# Tuning a minibinder against a Crp/Fnr family regulator

The target is a Crp/Fnr family transcriptional regulator from Corallincola.

Target sequence: MTQNEMIELLHSLAVFKDLSHRQHVVLAKYAVIEEIPAGEILISDGVCFDRLSLILAGKVGYYRQERGAAESLVMESYQSYFVGIFGLLFKRSPGVKARVLEPVKMLSLQFEHIAFFEKNEPAIALALYKNISMLCAETILRVINK

Starting binder sequence: NDKEQLKKIKELLKKILEQFSEKFPDEPFSKFHKFLQDGGDDSDEIEDFFKKNNLSPEAAKRLIAFFTAMKKLKKFVF

Predicted structure:
Amino acid sequence: MTQNEMIELLHSLAVFKDLSHRQHVVLAKYAVIEEIPAGEILISDGVCFDRLSLILAGKVGYYRQERGAAESLVMESYQSYFVGIFGLLFKRSPGVKARVLEPVKMLSLQFEHIAFFEKNEPAIALALYKNISMLCAETILRVINK
Amino acid sequence: NDKEQLKKIKELLKKILEQFSEKFPDEPFSKFHKFLQDGGDDSDEIEDFFKKNNLSPEAAKRLIAFFTAMKKLKKFVF
């Protein structure tokens, strides 16, 4: 994908639509597109997912394993949701496994580049965290109101 | 100031996710959320809610902290 194609993609995404063109150019230098087939494990015990990934297409399932029991599906993420929020915030592996359920296409930013934005491009980082917060709040409210 | 807003939003988000992810099945989040939406804010009413739902003082503190943080985050983001 060319830099101009990445800038156009970033401009089309709600999470980044309020950023300036300069900020899109900065993001485009670090953002990568990942395509991962169904069945792949993104997060498990001892496996670090060291990036924040916005799902553009496909589906990821999250599983919790009880002692001596089979894994149970506890949550799904799909288009417009993120993978890697827990690792970004807590710098440790979450207590859940993440597996690709439908082939995913994701826009990914490495944690080290997000840390760079927090120090040097805080408006970019703030846009990310505001969108993460909105999605988390909506998801939590949906879960607790079931 | 973007940096100050960033620090505050990260702090609130961490607090919410940590409390929600660790204790959700053991706590009556849905019942307390509805109680608050129905105008429950008096300390006597809140104490009565905790007694009726057999909540320990620690669980009660976590529920109050969780929804306080959710309310602050909602105002901050929305």
């Amino acid at each position: 994908m060319t830099q101009n194609e990445m800038i156009e993609l970033l401009h089309s995404l709600a999470v980044f639509k309020d950023l300036s063109h300069r900020q899109h150019v900065v993001l485009a230098k670090y953002a990568v597109i990942e395509e991962i087939p169904a069945g792949e494990i993104l997060i498990s015990d001892g496996v670090c997912f060291d990036r924040l990934s916005l799902i553009l297409a496909g589906k990821v399932g999250y599983y919790r394993q009880e002692r001596g029991a089979a894994e149970s599906l506890v949550m799904e993420s799909y288009q417009s949701y993120f993978v890697g929020i827990f690792g970004l915030l807590f710098k440790r592996s979450p207590g859940v496994k993440a597996r690709v359920l439908e082939p995913v296409k994701m826009l990914s930013l490495q944690f080290e580049h997000i840390a760079f934005f927090e120090k040097n491009e805080p408006a970019i980082a703030l846009a990310l965290y505001k969108n993460i917060s909105m999605l988390c709040a909506e998801t939590i409210l949906r879960v607790i109101n079931k | 100031n973007d940096k100050e807003q960033l620090k505050k939003i990260k702090e609130l988000l961490k607090k919410i996710l940590e409390q929600f992810s660790e204790k959700f099945p053991d706590e009556p989040f849905s019942k307390f959320h509805k109680f608050l939406q129905d105008g429950g804010d008096d300390s006597d009413e809140i104490e009565d809610f905790f007694k009726k739902n057999n909540l320990s003082p620690e669980a009660a503190k976590r529920l109050i902290a969780f929804f306080t943080a959710m309310k602050k985050l909602k105002k901050f983001v929305f």

All structures here are modeled, and every statement about binding is a prediction drawn from them, not a measurement.

## Helix 1 and the ends of the binder

Trial 1 introduces L6V, K14I and F78Q into the template, the best design so far, which for now is the starting binder. L6 touches the target's E118, A125, L126 and Y129, K14 lies against its L89 and F90, and F78 meets its M134. Predicted affinity is similar to the template's, so the mutations are not kept. V6 loses only E118, I14 retains both partners, and Q78 has no lasting contact. The binder's L13 also reaches the target's S133, and small losses and gains may cancel.

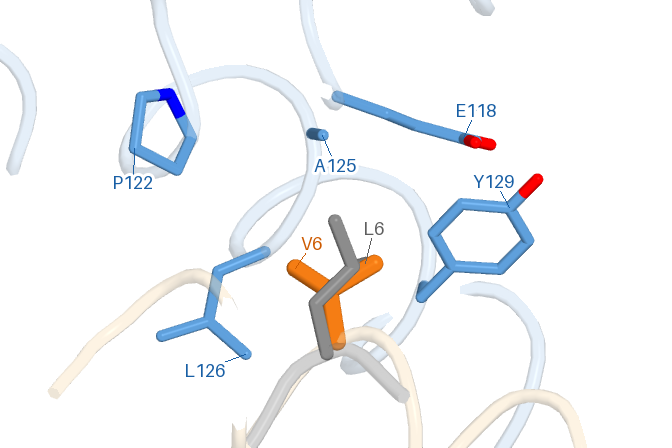
L6V near the target's E118, A125, L126 and Y129, with the old side chain gray, the new one orange and target residues blue. The close-ups each come from a single predicted structure, whose polar contacts are dashed; only those that persist from model to model count as bonds in the text.

Trial 2 combines D2F, K3L and K14Y. D2 rests on the target's P122, A123 and L126, K3 touches its P122 and hydrogen-bonds to its K119 backbone, and K14 covers its L89 and F90. The combination is expected to lower affinity sharply. No reliable binding arrangement emerges, and no single mutation can be blamed.

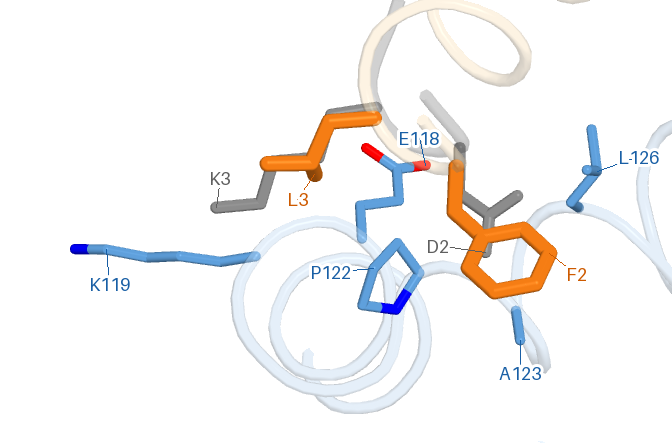
D2F and K3L near the target's K119, P122, A123 and L126.

Trial 3 tests K14I alone, replacing the lysine beside the target's L89 and F90. According to the model, this likely diminishes binding greatly. The binder cannot be placed with confidence, although trial 1 tolerated the same mutation. Its effect apparently depends on the accompanying changes, in a way the contacts do not explain.

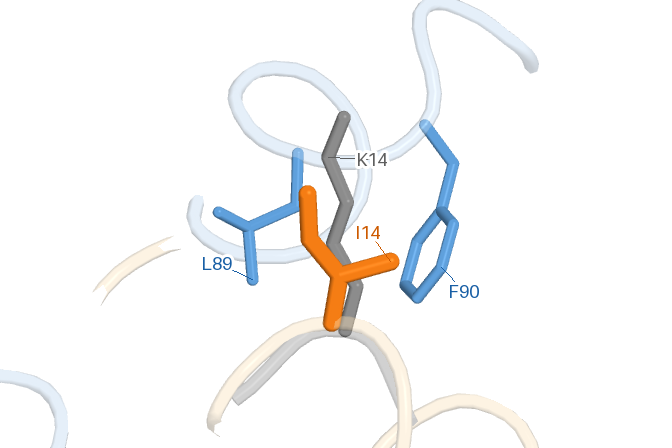
K14I beside the target's L89 and F90.

## Helix 4 and the middle of helix 1

Trial 4 makes F76L in helix 4, where the phenylalanine has no persistent contact with the target. The predicted verdict is a gain, and this variant becomes the template. L76 only grazes the target's K130, which hardly accounts for the improvement. The smaller side chain may help the binder's own helices settle.

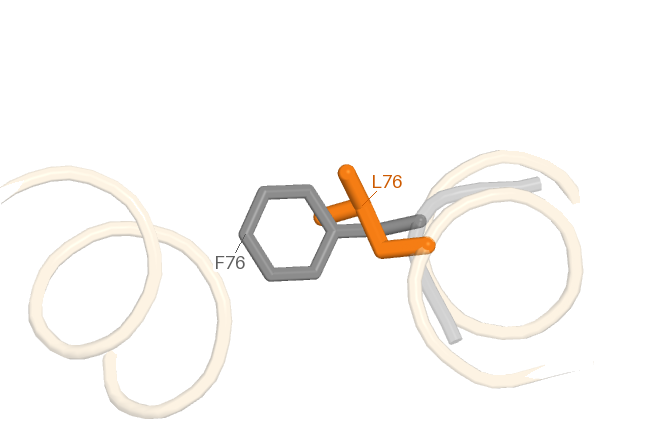
F76L, with no target residue near enough to draw.

Trial 5 makes L13I, at a leucine that sits against the target's L89 and C136. With this mutation in the template, modeled binding declines steeply. I13 keeps L89 but trades C136 for S133, and the binder's K14 gains a hydrogen bond to the L89 backbone. Farther away, the binder's H33 and F67 lose the target's I144, and V77 loses its K130. Isoleucine branches closer to the backbone than leucine, and that difference in shape may disturb the fit along the interface.

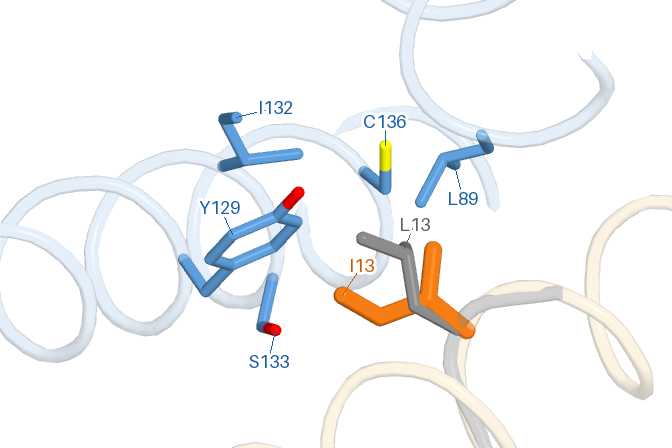
L13I among the target's L89, Y129, S133 and C136.

Trial 6 makes K14D, reversing the charge next to the target's L89 and F90. The variant is predicted to bind far less strongly than the template. It has no dependable placement on the target. Lysine can lay its long hydrocarbon stem on these nonpolar residues, whereas aspartate holds its charge close and favors helices less, which probably makes it a poor substitute.

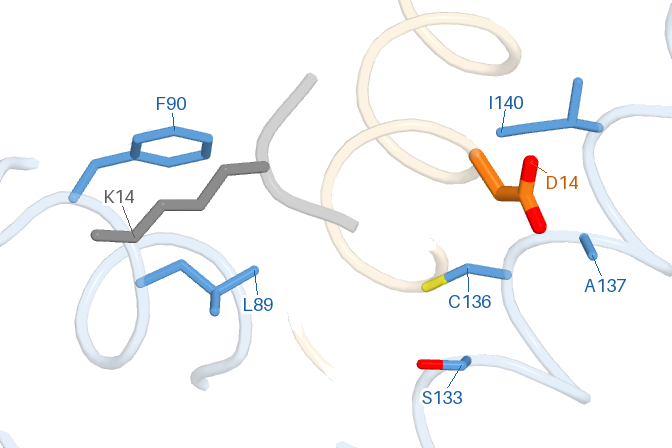
K14D near the target's L89 and F90, with the variant overlaid on the template's pose.

Trial 7 makes K10E. K10 lies against the target's Y129 and forms a salt bridge with its E118. Computed affinity is similar to the template's, and the mutation is not adopted. E10 holds no stable contact, and the binder docks differently, perhaps because two glutamates would repel. Since the arrangement changes, the result does not show that the salt bridge is dispensable in the original one.

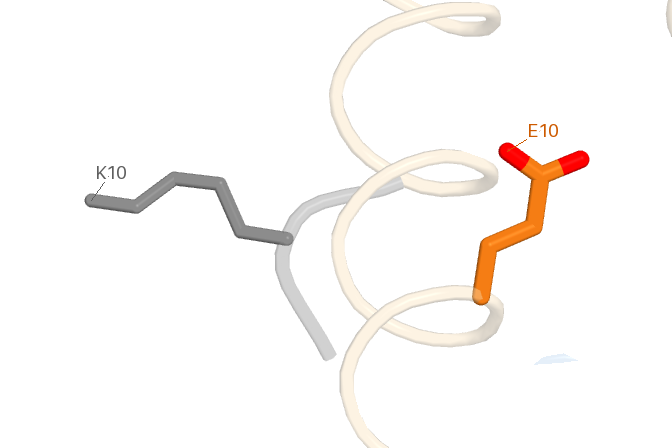
K10E, with the template overlaid on the variant's pose and no target residue near enough to draw.

## Along the target's helical face

Trial 8 combines F20T, L73Y and F78R. F20 spans the target's I140, V143 and I144, L73 touches its S133, and F78 touches its M134. Together they are expected to lower affinity severely. The model finds no convincing complex. Putting a small polar residue against three nonpolar ones is a plausible cause, but the other two mutations could also contribute.

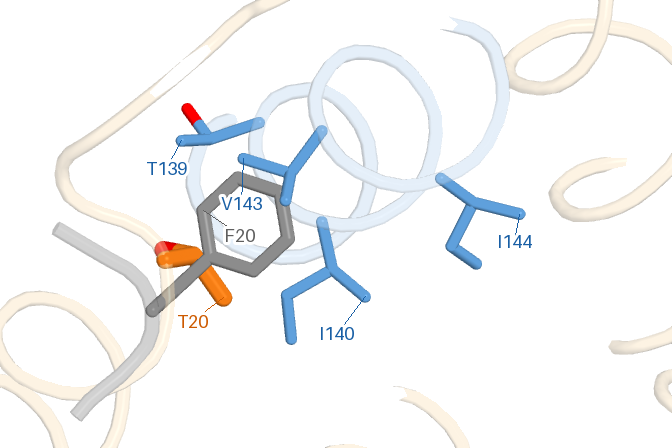
F20T beside the target's I140, V143 and I144.

Trial 9 combines I9L, H33Y and K74I. I9 contacts the target's Y129 and K130, and K74 brushes its L141. H33 lies against the target's L141 and I144 and hydrogen-bonds to its N145. The model suggests that binding is greatly diminished. The binder's position becomes uncertain. A bulkier tyrosine might not reproduce the histidine's hydrogen bond, though this trial cannot separate the three effects.

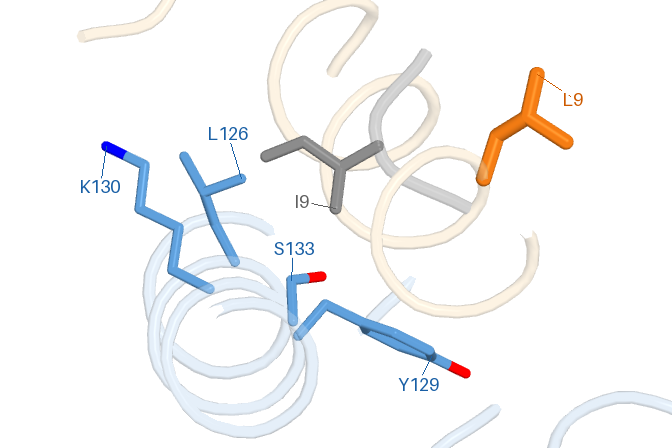
I9L near the target's Y129 and K130, with the variant overlaid on the template's pose.

Trial 10 makes L13F, enlarging the residue that meets the target's L89 and C136. The prediction is a heavy loss. No trustworthy binding arrangement is found. Taken with L13I, this suggests a site that needs leucine's particular shape, with hydrophobicity alone being insufficient.

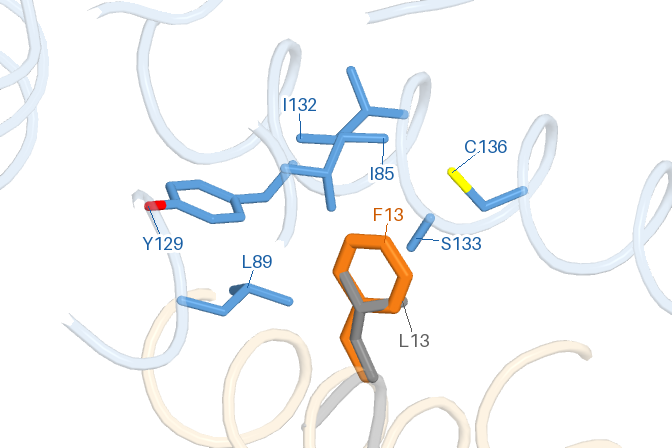
L13F among the target's I85, L89, I132 and C136.

Trial 11 combines K3R, L6K and I16V. K3 touches the target's K119 and P122 and hydrogen-bonds to the K119 backbone. L6 nestles among the target's E118, A125, L126 and Y129, while I16 skims its I140. When these enter the template, predicted binding falls drastically. The complex is too uncertain for its contacts to be read. A charge in the largely nonpolar site of L6 is one possible cause.

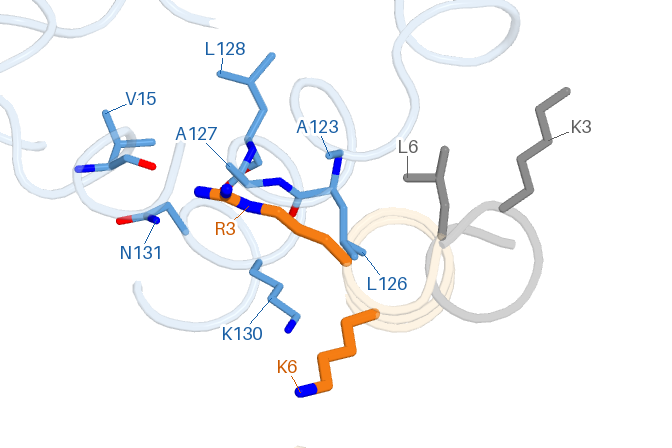
L6K and K3R near the target's A123, L126 and K130, with the variant overlaid on the template's pose.

Trial 12 makes S30Q in helix 2, where the serine touches the target's I144 and hydrogen-bonds to its backbone. The variant is predicted to bind about as strongly as the template, which is retained. Q30 loses the hydrogen bond and scarcely reaches I144, and the binder's F29 and F67 lose that residue too. The contacts do not explain why this costs so little.

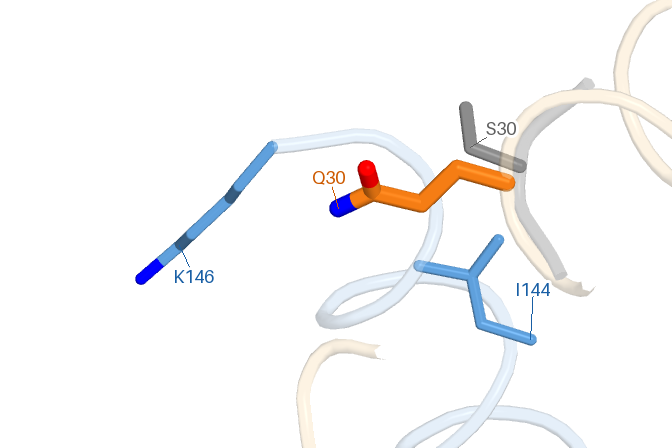
S30Q near the target's I144 and K146.

Trial 13 combines L6I, L13F and L73Y. L6 meets the target's E118, A125, L126 and Y129, L13 its L89 and C136, and L73 its S133. Predicted affinity is far below the template's. The model cannot settle on a complex. L13F had this effect by itself, so little can be learned about the other two mutations.

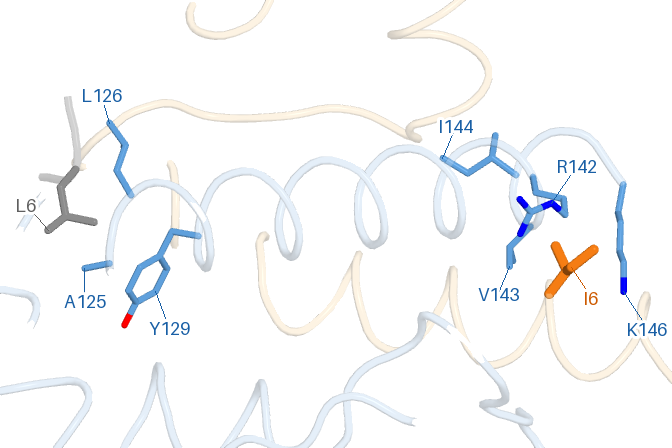
L6I with the target's A125, L126 and Y129 among the residues drawn, and the variant overlaid on the template's pose.

## The faces of helices 1 and 4

Trial 14 makes K74G, removing a side chain that lightly touches the target's L141. This is expected to lower affinity greatly. No credible docking remains. So slight a contact is unlikely to explain the loss; more probably, glycine's flexibility destabilizes helix 4.

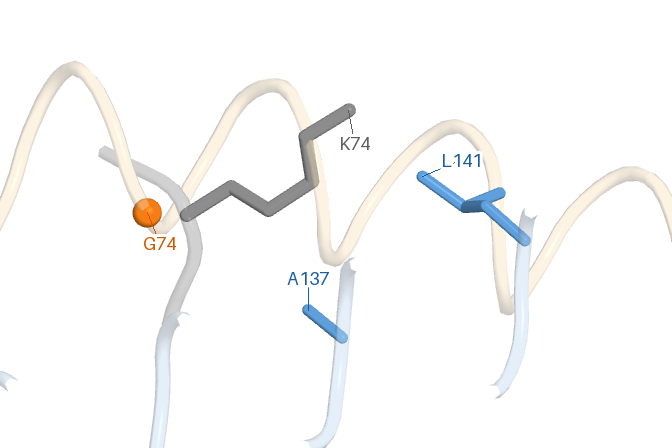
K74G near the target's A137 and L141.

Trial 15 makes F20V, shrinking the residue that covers the target's I140, V143 and I144. In the model, this likely diminishes binding. V20 reaches only I140, and the binder's F29 and F67 lose I144. The patch seems to need a large nonpolar side chain, which would also fit the result for the variant containing F20T.

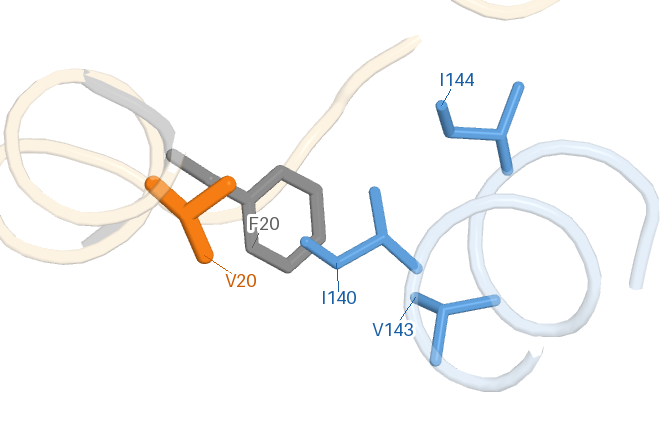
F20V beside the target's I140, V143 and I144.

Trial 16 makes L6T, at the leucine touching the target's E118, A125, L126 and Y129. The predicted verdict is neutral, and the template stands. T6 keeps only Y129, while the binder's L17 loses the target's C136 and H33 loses its I144. As with L6V in trial 1, a smaller uncharged residue appears tolerable here, despite its reduced reach.

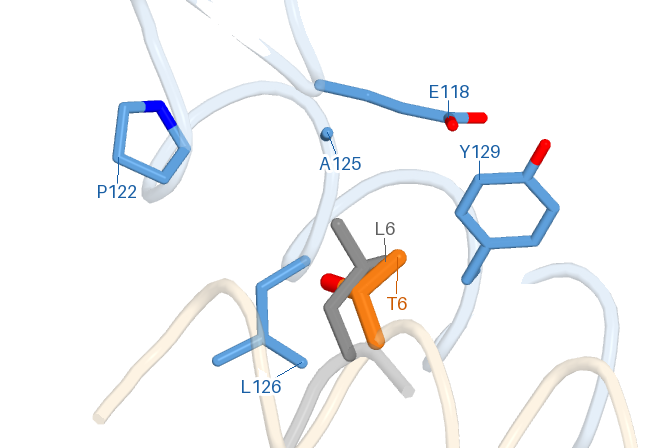
L6T near the target's A125, L126 and Y129.

Trial 17 makes L73M, at the leucine resting on the target's S133. With methionine in the template, computed binding declines markedly. M73 still touches S133, but the binder shifts. Its H33 loses both the target's I144 and the hydrogen bond to N145, and its M70 loses the target's L141. Leucine's compact shape may help hold the binder in register.

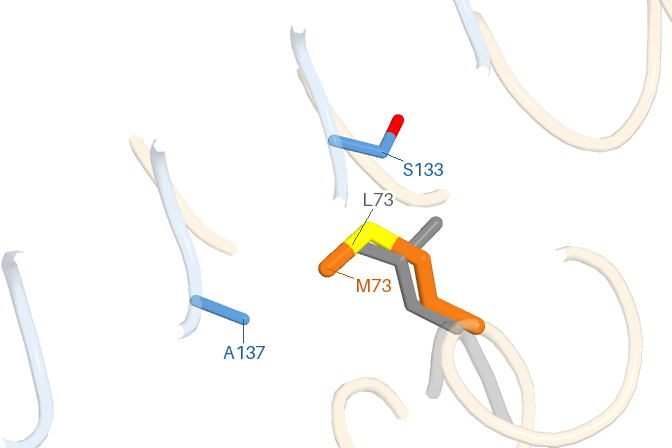
L73M beside the target's S133 and A137.

Trial 18 combines I9L, K74I and F78Q. I9 lies against the target's Y129 and K130, K74 grazes its L141, and F78 touches its M134. The variant is predicted to bind more strongly than the template and replaces it. L9 keeps both partners, I74 settles against the target's A137, and Q78 makes no regular contact. The new nonpolar contact may help, but no mutation is isolated. Trial 9 also contained I9L and K74I, so the contrast points to H33Y being harmful, F78Q being helpful, or both.

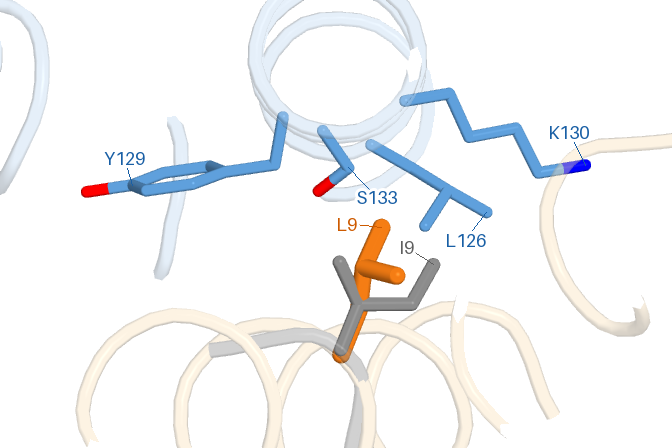
I9L among the target's L126, Y129, K130 and S133.

## The resulting design

The best design is that of trial 18, carrying I9L, K74I, F76L and F78Q. Its interface is modeled with confidence, and it is predicted to bind far better than the starting binder.

Final binder sequence: NDKEQLKKLKELLKKILEQFSEKFPDEPFSKFHKFLQDGGDDSDEIEDFFKKNNLSPEAAKRLIAFFTAMKKLIKLVQ

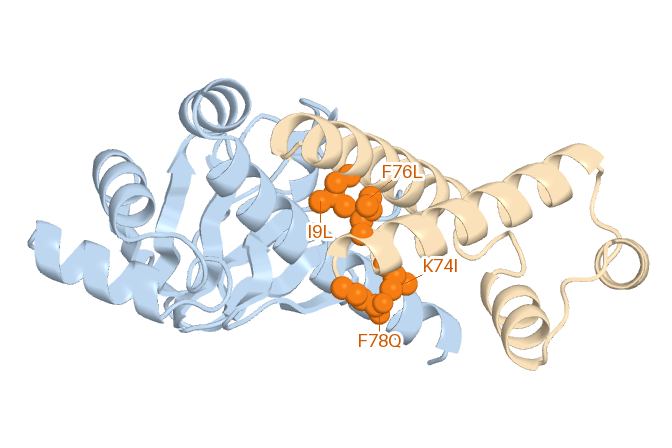
The final complex, with the target pale blue, the binder pale orange and the side chains that differ from the start as orange spheres.

## What this target wants from a binder

The predictions favor closely fitted nonpolar side chains along the target's helices. The clearest preferences are for leucine at binder position 13 against the target's L89 and C136, a large residue such as phenylalanine at 20 over its I140, V143 and I144, and leucine at 73 against its S133. Lysine is the safest choice at 14, beside the target's L89 and F90. On less direct evidence, histidine is worth keeping at 33 for its hydrogen bond to the target's N145.

Leucine is favored over phenylalanine at binder position 76, while L9, I74 and Q78 are supported only as a set. Positions 6 and 30 allow some variation without a predicted gain. The predictions argue against isoleucine or phenylalanine at 13, aspartate or a lone change to isoleucine at 14, a small residue at 20, methionine at 73 and glycine at 74.